# Fitting an antibody Fv to the phosphocarrier protein HPr

How can an antibody grip a surface where acidic side chains lie among small nonpolar ones? Carboxylates need polar partners to replace the water they lose, while nonpolar patches need a close fit. This site on HPr, from a Deltaproteobacteria bacterium, poses both problems. All structures here are computed, and every binding verdict is a prediction drawn from them, not a measurement.

Target: MIVEETFEIVNEKGMHARAAGKVVALAKQFESEIYLIKDGNAVDAKSILEMMTLAAAKGSKVTVRAEGRDAQTAVAAIGAVIEDKFGEEA

Starting design: VH: EVQLVESGGGLVQPGGSLRLSCAASGFTISDYPTHWVRQAPGKGLEWVASIEPNRDLTSYADSVKGRFTISADTSKNTAYLQMNSLRAEDTAVYYCARPNPNENVVSGGGTRMDYWGQGTLVTVSS VL: DIQMTQSPSSLSASVGDRVTITCRASQSEFASIAWYQQKPGKAPKLLIYSVYNLQSGVPSRFSGSRSGTDFTLTISSLQPEDFATYYCQQLDYISLTATFGQGTKVEIK

This is the structural model for those sequences.
């Protein structure tokens, strides 16, 4: 199963180190392969090193793509983390 | 249009059994979780059980573990709640709920209970 | 063990009032927070998902916020159709386990 969906970065600080770390920790709970894609550049959502290169500021559009049997839940979960501002208050 | 219809409620004595159905139309049940939520008369909402067919995953509230079984039949586009060893405290309106199947956005999809049926009443009384 | 502690259990307010309802969650790592409205004899209606996000068709006077594990639903200017019972809800994505808060009944003063 392949699932992808595009989300907007809505927190003030964007996808900085702590936000990236939260996504990596969540992505590792799923068996699917998971990628975040911005401006044609894809990074492995399970790699903190790759995630740190994404540079997604507030207002950026990021596509979450997952491939595997739990792909739908994986995309939904990562999307929810993006939409709840990575747990940040602003 | 998209609908969820619960059925199978009724009056039953303590220790008895019932099977509730949640029939879906306008979408396929296999792609998203289905939830059972109950509400005792004059009380709040209580989550009961969930099923996600694509992960072969079922989950239950502690209050119903070992007595209730959730299942899905994709050929009939229907989810079921088999309730055994019923008790007076199981008396409630039982709803099924799930994410909106018309959205292409999966954001919050596994946690959103966008569509709810009308509910079916289960009364457990001597 | 997921716990949602919702307060207050009821409140009385007038049309135009600002209303706030709070839930404290005991678990949040892989879970989402949602808010529902329920009127007598009706199924619940989703208002807010993923803490902040308005469900389609929900008026902008509804908003969600958080402070740590405390989550708040705000109605900025209460309208006649807003007299209802409100529930918060947490669902864990990994285990598919869920919990509702106890509910808050909003009544006309």
């Amino acid at each position: 199963m392949i699932v992808e969906e595009t989300f907007e970065i809505v927190n003030e600080k964007g996808m900085h180190a702590r936000a990236a770390g939260k996504v990596v920790a969540l992505a590792k709970q799923f068996e699917s392969e998971i990628y975040l894609i911005k401006d044609g550049n894809a990074v492995d959502a399970k790699s903190i090193l790759e995630m740190m290169t994404l540079a997604a500021a507030k207002g950026s559009k990021v596509t979450v793509r997952a491939e595997g049997r739990d792909a739908q839940t994986a995309v939904a979960a990562i999307g929810a983390v993006i939409e709840d501002k990575f747990g940040e208050e602003a | 249009e998209v609908q969820l219809v619960e059925s199978g409620g009724g009056l039953v004595q303590p220790g008895g059994s019932l099977r509730l159905s949640c029939a879906a139309s306008g979408f396929t049940i296999s792609d998203y979780p289905t939830h059972w939520v109950r509400q005792a008369p004059g009380k709040g909402l209580e989550w009961v059980a969930s099923i996600e067919p694509n992960r072969d995953l079922t989950s239950y509230a502690d209050s119903v573990k070992g007595r209730f079984t959730i299942s899905a039949d994709t050929s009939k586009n229907t989810a079921y709640l088999q309730m055994n060893s019923l008790r007076a405290e199981d008396t409630a309106v039982y709803y099924c709920a799930r994410p909106n199947p018309n959205e292409n956005v999966v954001s919050g999809g596994g946690t959103r209970m966008d569509y709810w049926g009308q509910g079916t009443l289960v009364t457990v009384s001597s | 063990d997921i716990q949602m502690t919702q307060s207050p259990s009821s409140l009385s307010a007038s049309v135009g009032d600002r209303v706030t309802i709070t839930c404290r969650a005991s678990q949040s790592e892989f879970a989402s927070i949602a808010w529902y409205q329920q009127k007598p004899g009706k199924a619940p209606k989703l208002l807010i998902y993923s803490v902040y996000n308005l469900q389609s068709g929900v008026p902008s006077r509804f908003s969600g916020s958080r402070s740590g594990t405390d989550f708040t639903l705000t109605i900025s200017s209460l309208q006649p159709e807003d007299f209802a019972t409100y529930y918060c809800q947490q669902l864990d994505y990994i285990s598919l386990t869920a919990t509702f808060g106890q509910g808050t009944k909003v009544e006309i003063k």

Numbering is sequential along each chain. Binder residues are marked VH or VL, and unmarked residues belong to the target. Each step is compared with the best design so far, initially the starting design.

## 1. What do VH N104R and VL I94V do?

Predicted binding is greatly improved, and both mutations are kept. In CDR-H3, VH R104 grazes I2, V3, E4 and Q72, where asparagine had no steady partner. In CDR-L3, the smaller VL V94 keeps Q29 but loses F30. VH V105 also settles against V75 and A76, so burial of nonpolar surface may contribute.

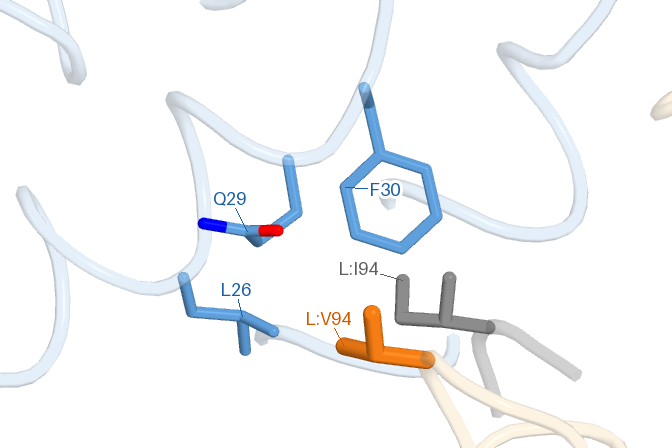
VL I94V near target L26, Q29 and F30, with the old side chain gray, the new one orange and target residues blue. These views use one predicted model apiece and draw its polar contacts as dashes; the description keeps to bonds found in a majority of the models.

## 2. How do VH E52T and VH G108M fare?

The pair is predicted to bind worse. In CDR-H2, threonine loses the longer glutamate's hydrogen bond and packing with T73. VH M108 lies against Q72, but the glycine's backbone bond to E83 disappears, as does the bond from VH S107. A new VH R104 salt bridge to E83 and backbone bonds to E5 apparently do not compensate.

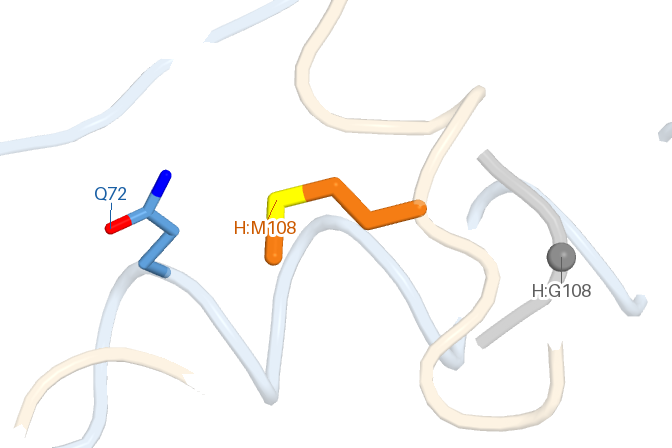
VH G108M near target Q72, with the old binder laid onto the new pose.

## 3. What comes of VH D31L with VL A31Y?

They are predicted to diminish binding. Both CDR1 positions remain peripheral: VH L31 brushes M1, Q72 and now T73, while VL Y31 only skims D84, as alanine did. VL Y93 gains packing on V81, and the contacts do not explain the decline.

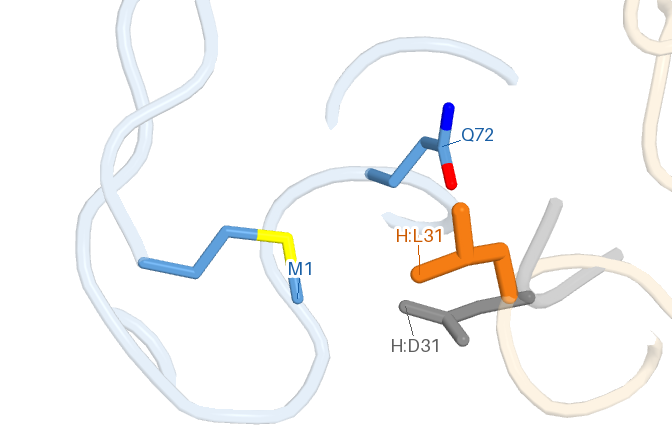
VH D31L near target M1 and Q72.

## 4. What about VH D31S, VH S107H, VL Y49N and VL V51H?

Predicted binding is sharply reduced. VH H107 loses serine's hydrogen bond to E83, framework VL N49 loses a faint contact there, and VH S31 slips off Q72. VL H51 gains a hydrogen bond to D84, but the pose shifts and neighboring VL Y52 stops packing on that residue. Disturbed contacts along this acidic stretch may be the cost.

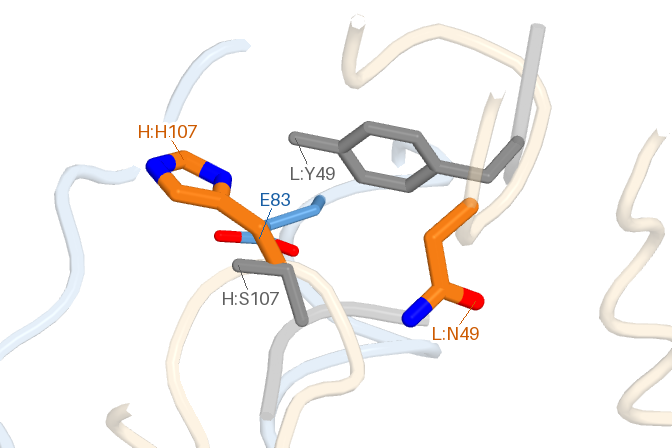
VH S107H and VL Y49N near target E83.

## 5. Where do VH S30P and VH Y32S lead?

This CDR-H1 variant is predicted to bind worse. The ring of VH Y32 covered Q72, T73 and A76, whereas serine holds none of them. VH P30 also gives up a light touch on Q72. Losing the broad aromatic surface seems the likelier cause.

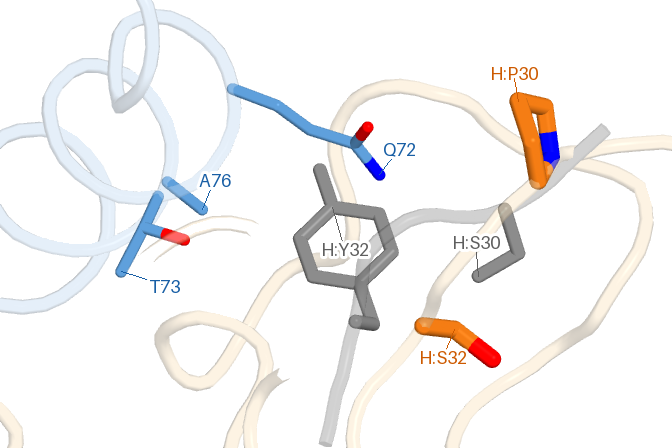
VH Y32S and VH S30P near target Q72, T73 and A76.

## 6. What happens with VH S107Y and VL F30I?

They are predicted to be very harmful. VH Y107 trades the hydrogen bond to E83 for packing on V3 and Q72 and a backbone bond to E5. In CDR-L1, VL I30 abandons the phenylalanine's place on A25 and L26 and merely grazes D84. The pose shifts, suggesting that the original residues help position the Fv.

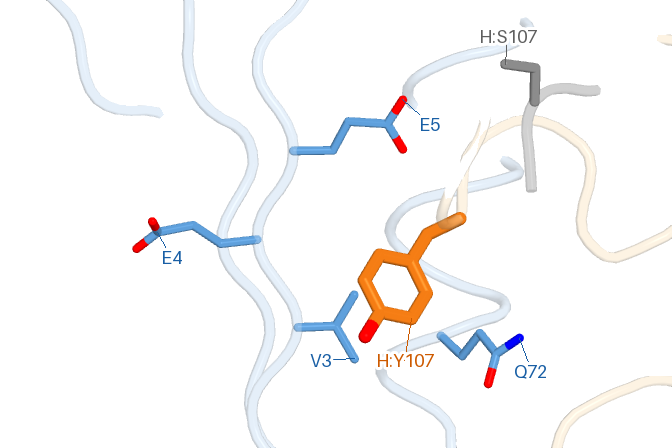
VH S107Y near target V3, E4, E5 and Q72, with the old binder laid onto the new pose.

## 7. How does the design respond to VH G110D and VL E29A?

It is predicted to bind far worse, and no reliable pose emerges. Previously, VH G110 in CDR-H3 just reached A76, and VL E29 in CDR-L1 just reached K22. Such slight contacts explain little, though aspartate might restrict the loop or bring unwelcome charge to an acidic surface.

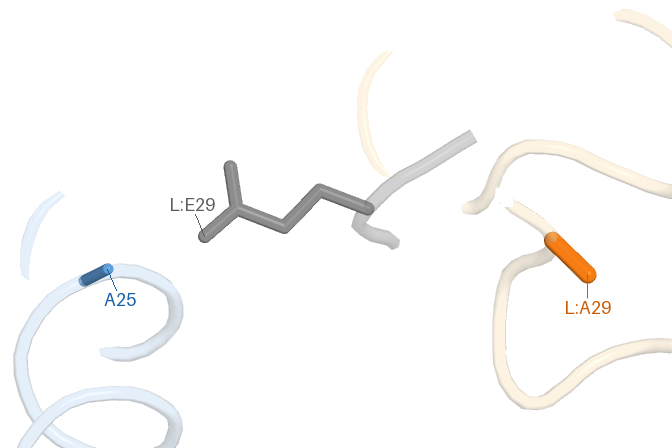
VL E29A near target A25, with the variant laid onto the earlier design's pose.

## 8. What follows from VH P101Y and VL S95T?

The pair is predicted to boost binding and is carried forward. Proline had no steady contact, but VH Y101 spreads over Q72, T73 and A76, where small side chains plausibly leave room for a ring. As the pose shifts, VH N102 hydrogen-bonds to E5 and VH R112 forms a salt bridge with E83, although VH V105 leaves V75. VL position 95 has no steady partner either way, so tyrosine is the more likely contributor.

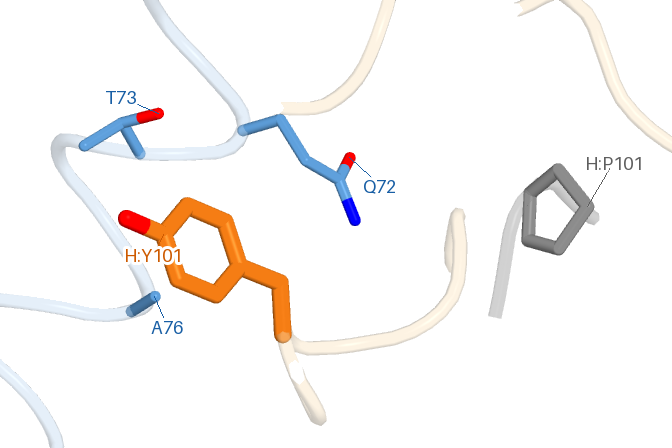
VH P101Y near target Q72, T73 and A76, with the old binder laid onto the new pose.

## 9. What is the effect of VH Y32W and VL Y49N?

Predicted binding is reduced. Despite its size, VH W32 only brushes Q72, where tyrosine packed, and VL N49 drops a faint contact with E83. The VH R112 salt bridge and VH N102's contacts with E5 also vanish. New hydrogen bonds to Q72 and E83 seem not to make up the difference.

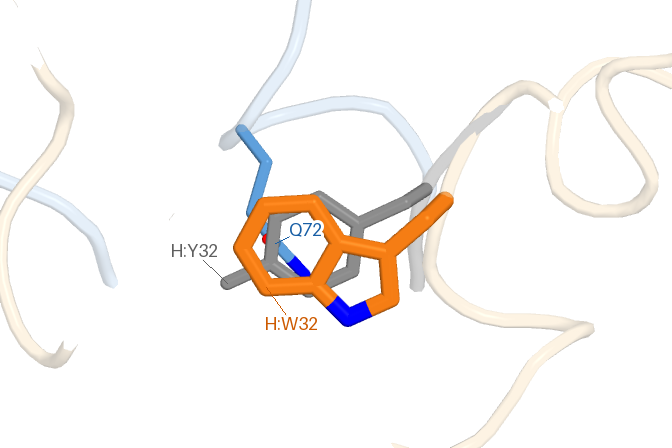
VH Y32W near target Q72.

## 10. How do VL Y52F and VL Y93R turn out?

They are predicted to diminish binding severely, leaving no trustworthy pose. VL Y52 in CDR-L2 lay against D84 and K85, and VL Y93 in CDR-L3 covered T73, A76, A77 and A80. Arginine's charge probably suits that alanine-rich patch poorly, but the missing hydroxyl at VL position 52 may matter too.

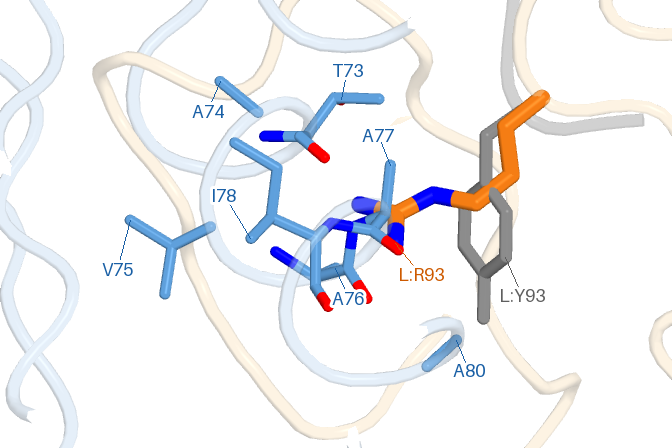
VL Y93R near target T73 through I78 and A80, with the variant laid onto the earlier design's pose.

## 11. What if VH Y32W is paired with VL Y52T?

The result is predicted to bind much worse. VH W32 packs on Q72 this time, but the short VL T52 holds neither D84 nor K85. The pose shifts, and VH Y101 loses T73. Threonine keeps a hydroxyl but apparently lacks the reach and flat face to replace tyrosine.

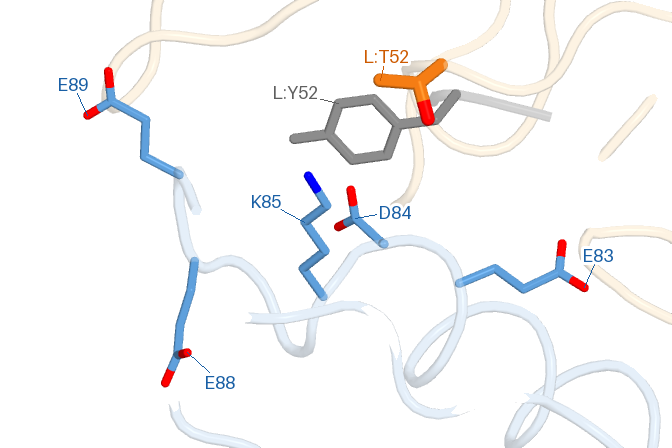
VL Y52T near target E83, D84, K85, E88 and E89.

## 12. What do VH Y32T and VL F30L bring?

Predicted binding is greatly reduced. VH T32 scarcely reaches Q72, and VL L30 leaves A25, L26 and Q29 for a glancing contact with D84. VH Y101 also loses T73 and A76. Leucine behaves like isoleucine in step 6, suggesting that nonpolar character alone is not enough at VL position 30.

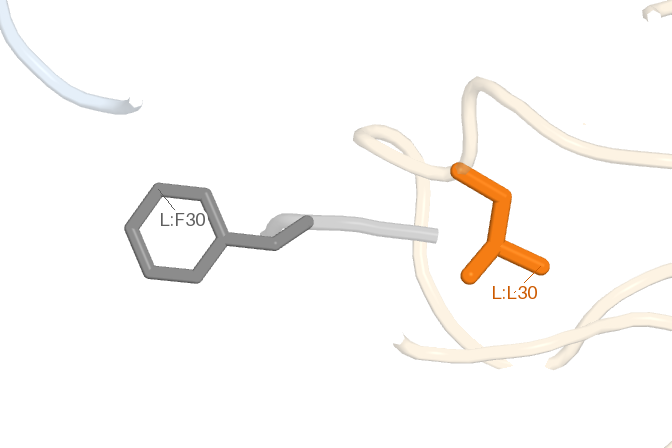
VL F30L, with the old binder laid onto the new pose and no target residue close enough to draw.

## 13. What about VH E103T, VH R112Y, VL A31N and VL Y52E?

Together they are predicted to be very harmful, and the model finds no dependable pose. VH E103 only skimmed Q72, and VL A31 had no steady partner. The other mutations remove the arginine paired with E83 and put a carboxylate where tyrosine met D84. Lost attraction and added repulsion are plausible causes.

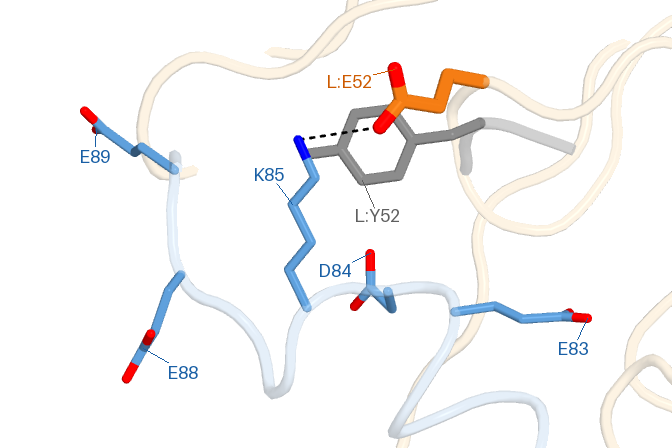
VL Y52E near target E83, D84, K85, E88 and E89.

## 14. How do VH N54R, VL F30W, VL S50N and VL V94I combine?

The combination is predicted to bind far worse. VH R54 firms up a contact with M1, and VL I94 regains F30. However, VL W30 keeps A25 and L26 without Q29, and VL N50 swaps serine's hydrogen bond to E83 for one to the A80 backbone. The pose shifts and VH Y101 loses T73 and A76, so the added bulk may unseat the Fv.

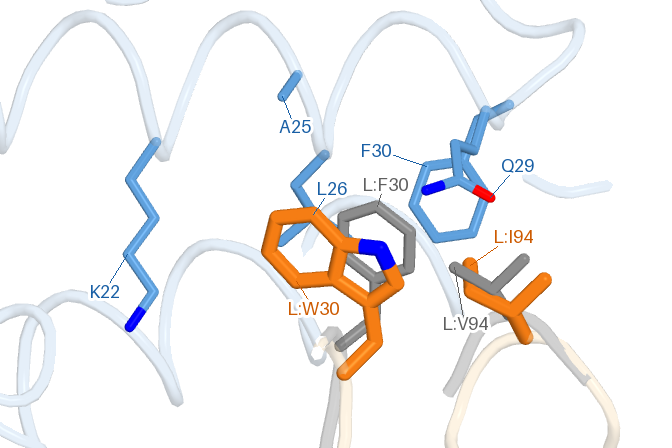
VL F30W and VL V94I near target K22, A25, L26, Q29 and F30.

## 15. What results from VH N102F, VH G109T, VL V51A and VL Q55A?

Predicted binding is improved, and all four are kept. VH F102 gives up hydrogen bonds to E5 and Q72 but packs on strand residues E5 and F7, perhaps a favorable exchange for nonpolar contact. VH T109 grazes E5, and VL A55, like the glutamine, has no steady partner. VL A51 eases off D84, while VL Y52 and VL N53 gain backbone partners at E88 and E83. No mutation can be credited alone.

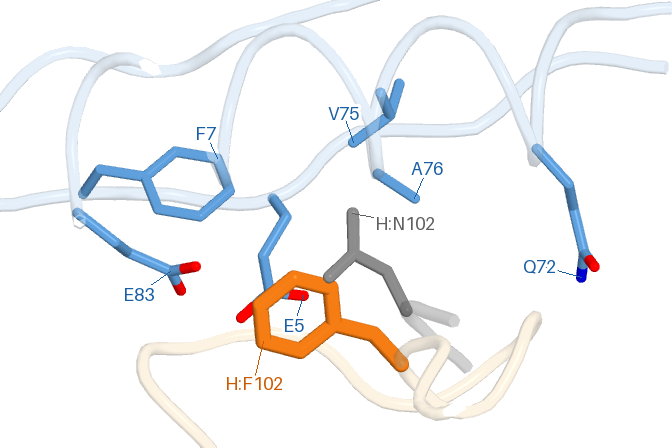
VH N102F near target E5, F7, Q72, V75, A76 and E83.

## What does this target want from a binder?

The best design overall comes from step 15 and is predicted to bind far better than the start, with a confidently modelled interface. It carries VH P101Y, N102F, N104R and G109T, plus VL V51A, Q55A, I94V and S95T.

Final design: VH: EVQLVESGGGLVQPGGSLRLSCAASGFTISDYPTHWVRQAPGKGLEWVASIEPNRDLTSYADSVKGRFTISADTSKNTAYLQMNSLRAEDTAVYYCARPNYFERVVSGTGTRMDYWGQGTLVTVSS VL: DIQMTQSPSSLSASVGDRVTITCRASQSEFASIAWYQQKPGKAPKLLIYSAYNLASGVPSRFSGSRSGTDFTLTISSLQPEDFATYYCQQLDYVTLTATFGQGTKVEIK

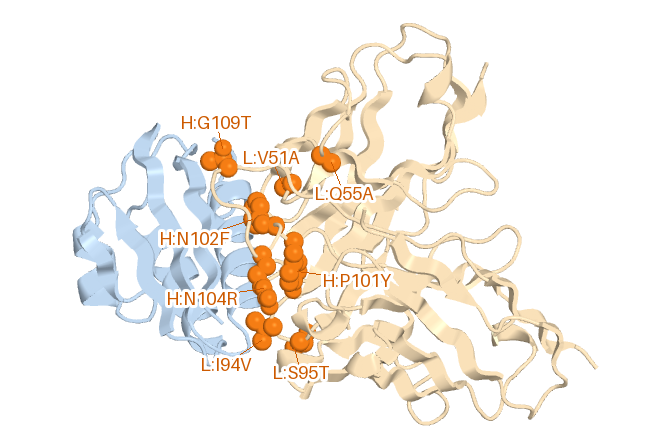
The final complex, with the target pale blue, the binder pale orange and side chains that differ from the start as orange spheres.

The predictions favor aromatic rings across the site: VH Y32 on Q72, VH Y101 and VL Y93 along the helix from Q72 to A80, VH F102 on E5 and F7, VL F30 on A25, L26 and Q29, and VL Y52 on D84 and K85.

They also favor complementary charges and polar partners. VH R112 and VL S50 engage E83, framework VL R66 pairs with D84, VH D56 pairs with R69, and VH E52 hydrogen-bonds to T73.

They argue against replacing VH Y32, VL F30 or VL Y52, even with other rings, and against placing charge on the alanine patch or another acid beside D84. Because every step combines mutations, these preferences remain inferences.